# Side-chain swaps in a nanobody against SecB

The target is the protein-export chaperone SecB from Pasteurellaceae.

Target sequence: MKLFLEATNVIDLQISNEEIDNIFEYEPNIIDNRTFSIHFIFAHSHKDGISIKVKYQAIFKTEDDIDNSLLDNPFLHVNAPAIAYPFLRAYIANILLMSGYDPLMLPSINFDAEWKKRNHIQSK

Starting nanobody, numbered sequentially along the chain: EVQLVESGGGLVQTGDSLRLSCAASGSNISDYWSAWFRQAPGKQRELVARVGFTGTTYYADFAKVRFTISRDTAKQTVYLQMSSLRPEDTAVYYCAVGNQGDDYWGQGTQVTVSS

Co-folded model of the target and the binder:
């Protein structure tokens, strides 16, 4: 299945002095028979009391028809998030820098391991 | 951090319905995935249902028709509605909530389905 990253969008951005939980999650959503999105949520508290929360989406077009049966497909849970994640990483670093703060260095993520943990192997 | 307490388990008969509840405290669960797992005696723990932070749901094949996961983030509660229960559904049911880095588990609630 060939896919094309069509767009990335910031859905929500919050920068505040309030402490928040550290969160990272991602989920695919089917939009139509040729379009799906990868939604990300990232939240982090810095040691200096500033925190950032971002909701971010990456929109993909596919060459082949897709439907909701593909929500369990590794392509949507591994390949697409891996393509989108560098854009999110760059956005977070840049928005913090442009806002007058030190940028965050987001870690590498093994999306294959994460998909297996959620669907096939329990978290410890 | 999140603390989870399951309730609603018990002994029921084949064909009955039962709703499990999972009360969450601590952090707001709206930004986490939420799930129900089950473990029958002598078997590995298996996913029953999951709802993501976007509201997208996933069900194991055995649950797709008979079970429904939902949550009420205002009440900080995760539910599993079980219908047409069978003896094969007998297990300890666990609530779980998590994200990429962390997951949290309840103590489990026993569901026993008699003939």
């Amino acid at each position: 299945m060939k896919l094309f990253l069509e767009a990335t969008n910031v859905i929500d951005l919050q920068i505040s002095n309030e402490e928040i939980d550290n969160i990272f999650e991602y989920e695919p959503n089917i939009i139509d028979n040729r379009t799906f999105s990868i939604h990300f949520i990232f939240a982090h508290s810095h040691k200096d009391g500033i925190s950032i929360k971002v909701k971010y989406q990456a929109i993909f077009k596919t060459e082949d028809d897709i439907d909701n049966s593909l929500l369990d497909n590794p392509f949507l849970h591994v390949n697409a998030p891996a393509i989108a994640y560098p854009f999110l990483r760059a956005y977070i670093a840049n928005i913090l820098l442009m806002s007058g703060y030190d940028p965050l260095m987001l870690p590498s993520i093994n999306f294959d391991a994460e998909w297996k943990k959620r669907n096939h192997i329990q978290s410890k | 951090e999140v603390q989870l307490v399951e309730s609603g388990g018990g002994l029921v008969q084949t064909g009955d319905s039962l709703r499990l509840s999972c009360a969450a405290s601590g952090s707001n669960i709206s930004d986490y995935w939420s799930a129900w797992f089950r473990q029958a005696p002598g078997k590995q723990r298996e996913l029953v249902a999951r709802v993501g932070f976007t509201g997208t749901t996933y069900y194991a094949d055995f649950a797709k028709v008979r079970f429904t996961i939902s949550r009420d983030t205002a009440k900080q509660t995760v539910y599993l509605q079980m219908s047409s229960l069978r003896p094969e559904d007998t297990a300890v049911y666990y609530c779980a909530v998590g994200n990429q880095g962390d997951d949290y588990w309840g103590q489990g609630t026993q569901v026993t389905v008699s003939s």

All structures and binding outcomes here are computed predictions, and none comes from an experiment.

## 1. D102S

The first mutant replaces the binder's D102, a CDR3 residue with no lasting target contact. According to the model, D102S likely has little effect on binding. Serine makes no lasting contact either, which suggests that the negative charge here contributes little. The starting design remains the parent sequence, the best so far, on which each mutant is built.

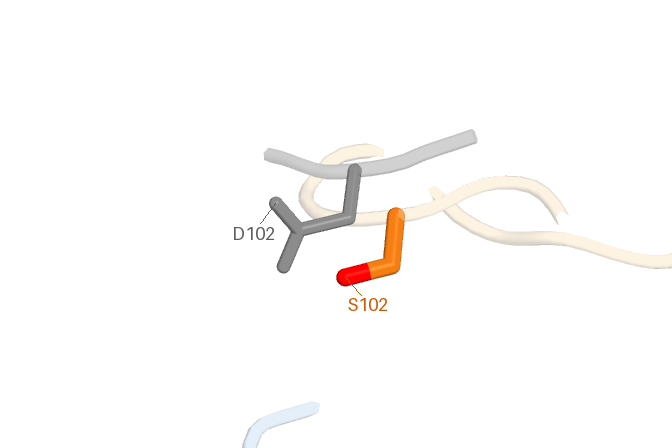
Close-up of D102S, with the old side chain gray and the new one orange; target residues, blue in these views, are too distant to be drawn here. The close-ups each come from a single predicted structure, whose polar contacts are dashed; the text goes by what most predictions agree on, which may be fewer bonds.

## 2. D103L

The binder's neighboring D103 also lacks a stable target contact. Following D103L, predicted binding is reduced, and the swap is dropped. The model cannot place the mutant reliably, and contacts do not explain the loss. The aspartate may help shape CDR3.

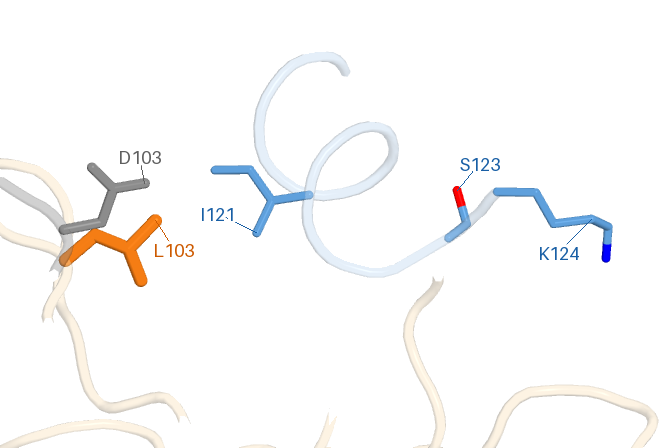
Close-up of D103L with target residues I121, S123 and K124.

## 3. G52H

The binder's G52, in CDR2, only grazes target E27. The G52H mutant shows much poorer predicted binding and is set aside. Its position on the target is uncertain. Glycine takes little room and allows unusual backbone angles, so a ring here may crowd or distort the loop.

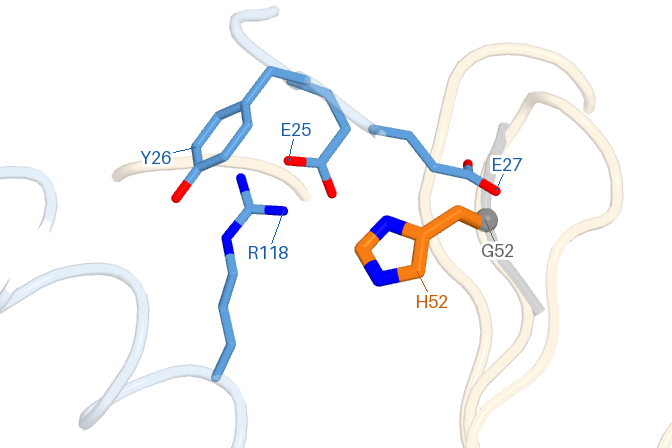
Close-up of G52H with target residues E25, Y26, E27 and R118.

## 4. G52Y

This mutant puts tyrosine at the same binder glycine beside target E27. The swap weakens predicted affinity and is not kept. Again no dependable complex emerges. Tyrosine costs less than the smaller histidine, so bulk alone does not set the penalty, and the loop may need glycine's flexibility.

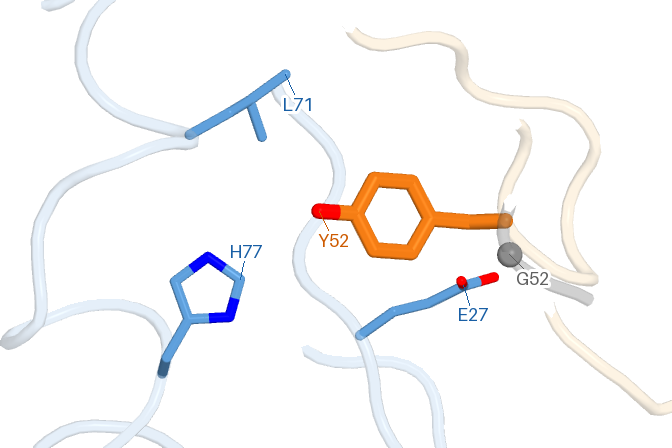
Close-up of G52Y with target residues E27, L71 and H77.

## 5. D31A

In CDR1, the binder's D31 rests against target I23 and I41 and forms a salt bridge with target K53. With D31A, predicted binding moves sharply downward, and the parent sequence stands. The model settles on no clear binding mode. Alanine cannot pair with lysine, so the salt bridge is probably an important anchor.

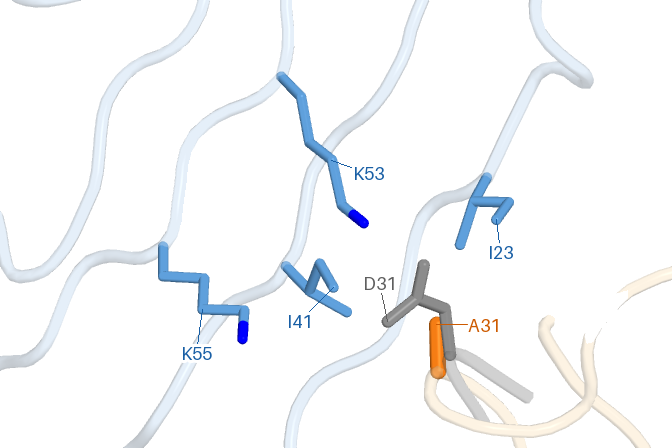
Close-up of D31A with target residues I23, I41, K53 and K55.

## 6. T54Q

The binder's T54, in CDR2, hydrogen bonds to target E27 through both backbone and side chain, and lies against target E27 and H39. The model indicates that T54Q likely leaves binding about the same.

Glutamine keeps the backbone bond and the packing but loses the side-chain bond. The binder's G55 and T56 gain backbone bonds to target E27, and the T56 side chain bonds to it as well. These gains may simply offset the loss. The swap is not carried forward.

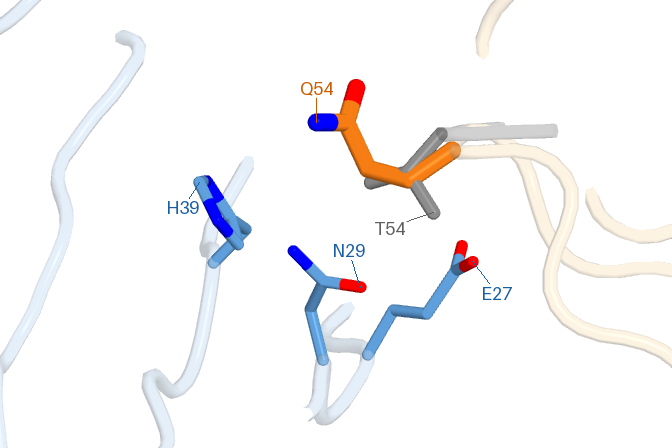
Close-up of T54Q with target residues E27, N29 and H39.

## 7. W33I+G52L

The binder's W33, in CDR1, leans on target E25, while its G52 brushes target E27. Following W33I+G52L, predicted binding is greatly reduced, and both swaps are discarded. The mutant has no trustworthy placement. Replacing G52 is costly in the earlier mutants and could account for this result, leaving the effect of W33I unknown.

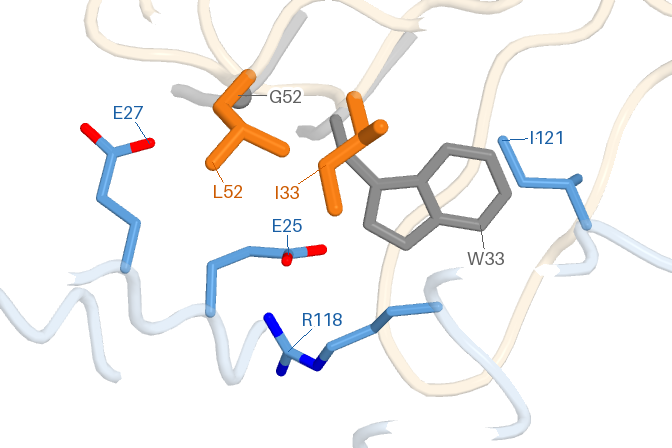
Close-up of W33I+G52L with target residues E25, E27, R118 and I121.

## 8. R50Y+F53L

Both swaps lie in CDR2. The binder's R50 hydrogen bonds to the backbone of target R118. Its F53 sits against target E25, Y26, E27, H39, F40 and I41, with a backbone bond to E27.

The R50Y+F53L mutant shows far poorer predicted binding and is not retained. Its docking is unresolved. Leucine may cover the target's strands less fully than a flat ring, and tyrosine may miss arginine's bond, but the two effects cannot be separated.

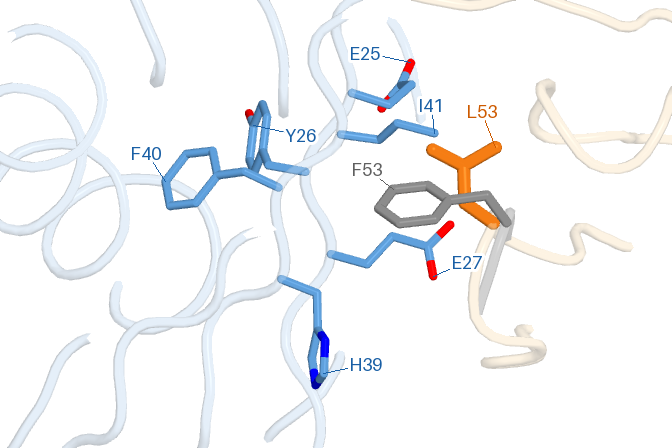
Close-up of F53L, with the mutant laid onto the parent sequence's pose, showing target residues E25, Y26, E27, H39, F40 and I41.

## 9. D31S+T56F

The binder's D31 pairs with target K53 and touches target I23 and I41, while T56 in CDR2 hydrogen bonds to target N29. Together, D31S+T56F lowers predicted affinity, so the parent sequence stays.

No reliable complex is found. Serine removes a charge and phenylalanine removes a hydroxyl, and either could matter. The drop is milder than with D31A, possibly because serine remains polar, though T56F clouds the comparison.

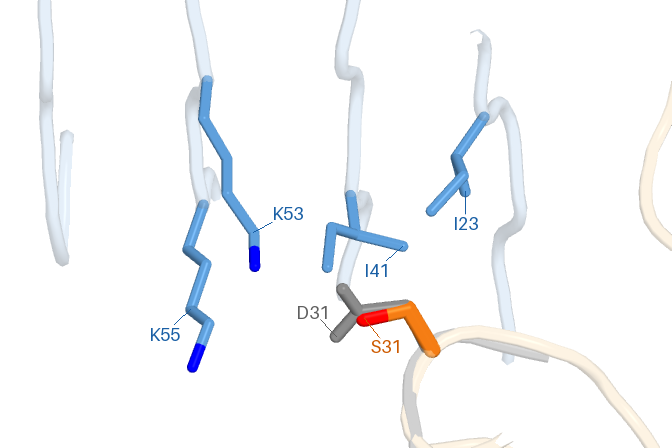
Close-up of D31S with target residues I23, I41, K53 and K55.

## 10. R50N

Here the binder's R50, which bonds to the backbone of target R118, changes alone. For R50N, the predicted direction of binding is downward, and the swap is left behind. The model is unsure where this mutant sits. Asparagine can donate hydrogen bonds but is probably too short to reach the target's helix.

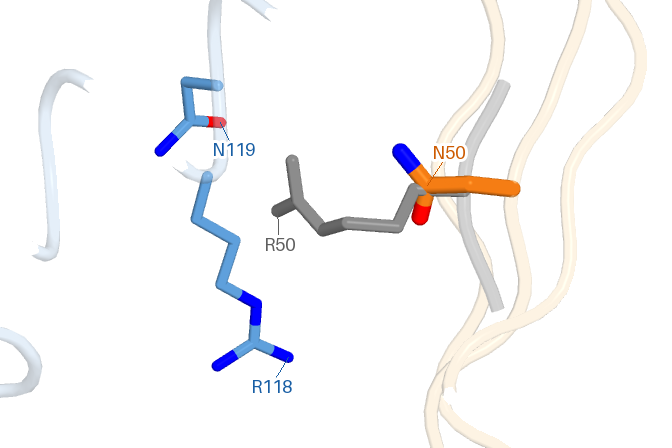
Close-up of R50N with target residues R118 and N119.

## 11. D31R+Y32H

This mutant alters the binder's D31, the partner of target K53, and its Y32, which hydrogen bonds to target D21 and lies against target I23. By the model's account, D31R+Y32H likely diminishes binding severely. Neither swap is kept.

The binding geometry is uncertain. Arginine would bring a positive charge toward the target's lysine, a plausible source of repulsion. Histidine may also cover target I23 less well, but its share is unknown.

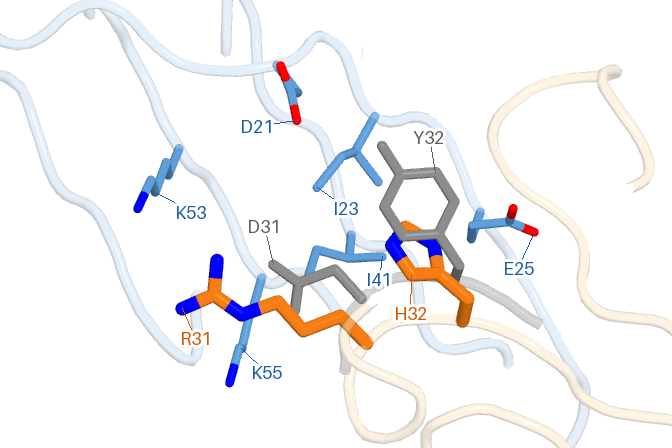
Close-up of D31R+Y32H with target residues D21, I23, E25, I41, K53 and K55.

## 12. Y32K+F53M

Two binder rings are replaced: Y32, which contacts target D21 and I23, and F53, which spans target E25 to E27 and H39 to I41. After Y32K+F53M, predicted binding is much reduced, and the parent sequence is unchanged.

The model offers no convincing arrangement of the pair. Flexible chains may fit these surfaces less well than rigid rings, although neither swap can be blamed individually.

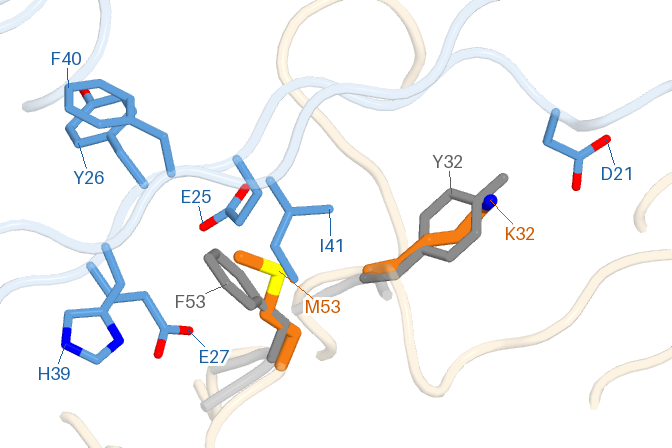
Close-up of Y32K+F53M with target residues D21, E25, Y26, E27, H39, F40 and I41.

## 13. G52S+Y58F

In CDR2, the binder's G52 lightly touches target E27, and its Y58 rests on target D72. The G52S+Y58F mutant displays much poorer predicted binding and is dropped.

Both changes are chemically modest, yet the mutant cannot be positioned with confidence. The other G52 results suggest that even serine may disturb the loop, though loss of the tyrosine hydroxyl could contribute.

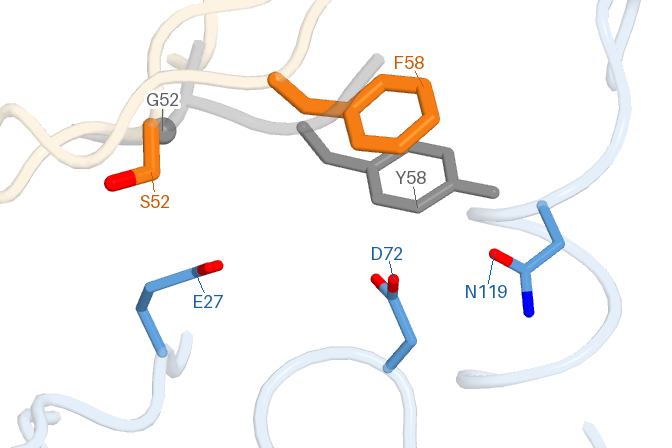
Close-up of G52S+Y58F with target residues E27, D72 and N119.

## 14. Y32E

The binder's Y32, bonded to target D21 and touching target I23, now changes by itself. Y32E weakens the computed affinity and is not adopted. Its mode of binding is unclear. Glutamate would put a negative charge near the target's aspartate and offer little nonpolar surface to the isoleucine, both likely drawbacks.

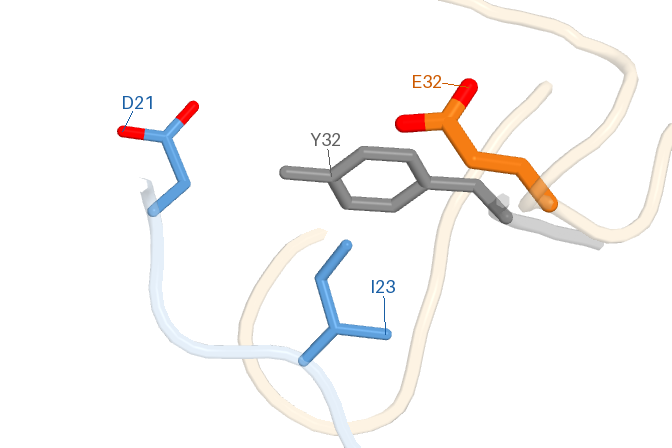
Close-up of Y32E with target residues D21 and I23.

## 15. D31R+G98R

Arginines replace the binder's D31, salt-bridged to target K53, and its G98, a CDR3 residue without a persistent target contact. With D31R+G98R, predicted binding falls steeply, and the parent sequence holds.

No well-defined complex results. Every mutant lacking D31 fares worse, so the charge reversal may be explanation enough. The effect of G98R is not isolated.

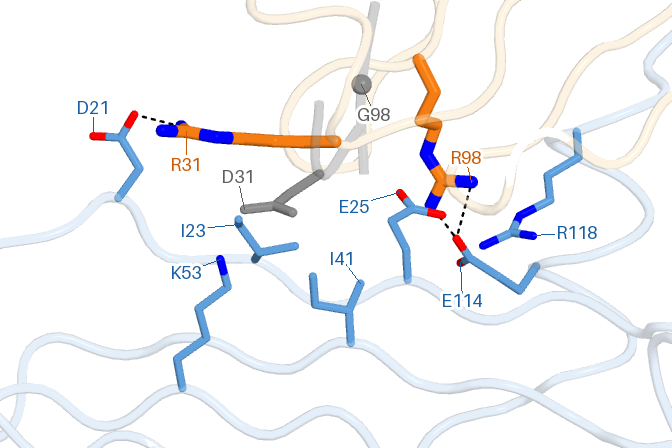
Close-up of D31R+G98R with target residues D21, I23, E25, I41, K53, E114 and R118.

## 16. T54E+G101Y

The binder's T54 hydrogen bonds to target E27 and lies against target E27 and H39, while G101 in CDR3 has no lasting target contact. The model suggests that T54E+G101Y likely enhances binding greatly, and this mutant becomes the parent sequence.

The binder's Y101 now covers target N22, I23 and F24. E54 keeps the backbone bond and the packing but gives up the side-chain bond to target E27. The binder's G55 and T56 gain bonds to that glutamate, and T56 loses its bond to target N29.

A similar CDR2 rearrangement brings no predicted benefit with T54Q, which hints that the new ring on a largely hydrophobic patch matters. Neither swap is tested alone, however, so the credit belongs to the pair.

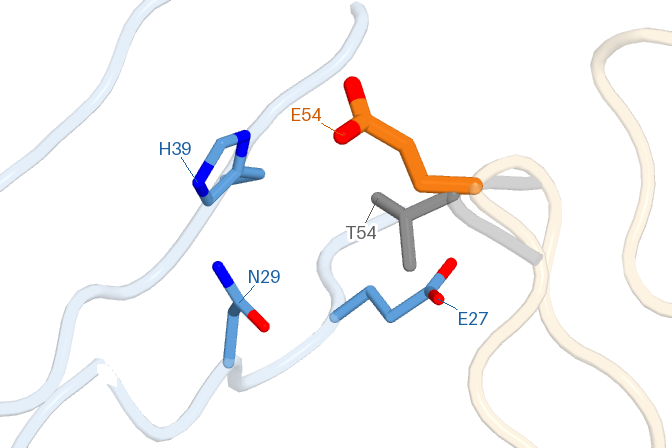
Close-up of T54E with target residues E27, N29 and H39.

## 17. Q100I

In the new parent sequence, the binder's Q100 in CDR3 forms a backbone-to-backbone hydrogen bond with target F24. It also bonds to target E25 and touches target F24, E25, Y26 and E114. Following Q100I, predicted binding is enhanced, and the swap joins T54E+G101Y in the parent sequence.

Isoleucine retains the backbone bond and the packing with target F24, Y26 and E114, but leaves E25. A branched hydrophobic side chain probably suits this aromatic site better than an amide.

Elsewhere, the binder's framework residues F37 and W105 meet target H120, and its R50 meets target W115. The binder's Y32 loses its bond to target D21, W33 leaves target E25, and F53 leaves target F40. Those contacts therefore appear dispensable, and a shift in seating may contribute to the gain.

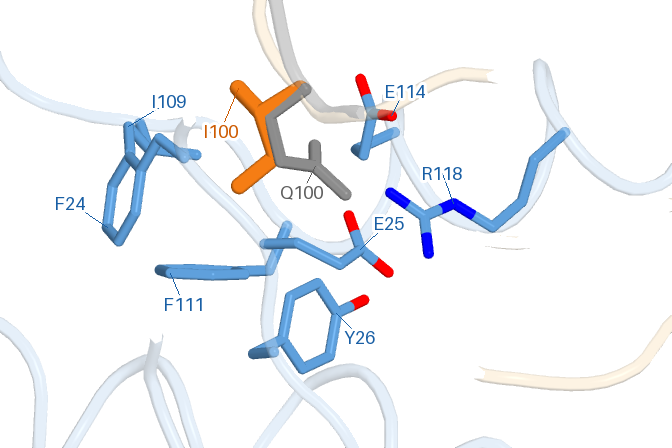
Close-up of Q100I with target residues F24, E25, Y26, I109, F111, E114 and R118.

## 18. R50L

The binder's R50 now lies along target W115 and R118, and hydrogen bonds to target N119 and the R118 backbone. The R50L mutant shows poorer predicted binding and is not kept.

Leucine makes no lasting target contact. The binder's Y58 moves from target D72 to target L71 and H77, W33 regains target E25, and W105 loses target H120. Taken with R50N, this suggests that the helix calls for both arginine's reach and its hydrogen-bond donors.

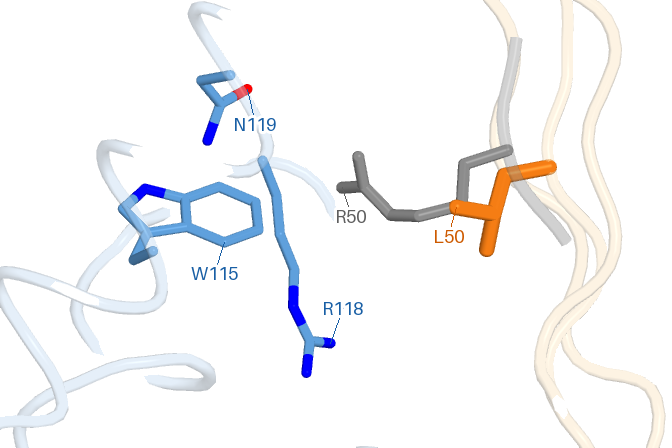
Close-up of R50L with target residues W115, R118 and N119.

## 19. Y58S

The binder's Y58 rests against target D72. Y58S leaves predicted affinity roughly as it is, and the parent sequence is retained.

Serine only skims target D72. The binder's L47 also loses contact with target N119, and its R50 with target W115. The ring thus seems to add little, which fits G52S being the likelier cause of the drop with G52S+Y58F.

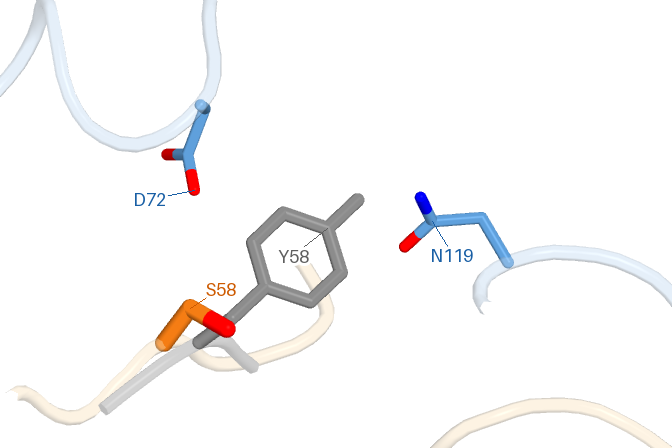
Close-up of Y58S with target residues D72 and N119.

## What the predictions favor against SecB

The best design carries T54E+Q100I+G101Y. It is predicted to bind far better than the starting nanobody, and its interface is modelled with confidence.

Final sequence: EVQLVESGGGLVQTGDSLRLSCAASGSNISDYWSAWFRQAPGKQRELVARVGFEGTTYYADFAKVRFTISRDTAKQTVYLQMSSLRPEDTAVYYCAVGNIYDDYWGQGTQVTVSS

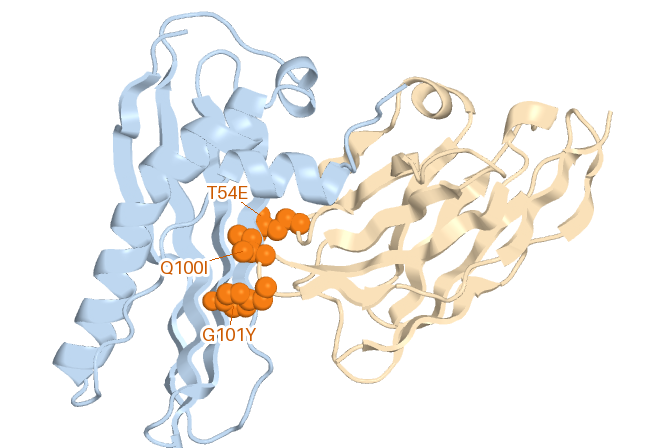
The whole final complex, with the target pale blue, the binder pale orange and the side chains that differ from the start as orange spheres.

The predictions favor a binder that follows the target's strand from I23 to E27, combining backbone hydrogen bonds with hydrophobic cover. In CDR3, isoleucine at binder position 100 suits target F24 and Y26. Tyrosine at 101 covers target N22 to F24, though its benefit is seen only together with E54, which hydrogen bonds to target H39 in the final model.

In CDR1, the predictions favor aspartate at binder position 31, opposite target K53, and tyrosine at 32, against target I23. In CDR2, they favor glycine at 52 and a long hydrogen-bond donor, arginine, at 50 for target R118 and N119. The backbone of binder residues 53 to 56 holds target E27. The ring of binder F53 spreads across the target's strands and seems worth keeping, although it is only replaced in double mutants.

Binder positions 58 and 102 tolerate serine, and 54 tolerates glutamine. The changes to avoid, on these predictions, are removing or reversing the charge at binder position 31, placing an acid at 32, adding a side chain at 52 and shortening R50. Leucine at binder position 103 is also disfavored, even though the aspartate it replaces has no lasting contact with the target.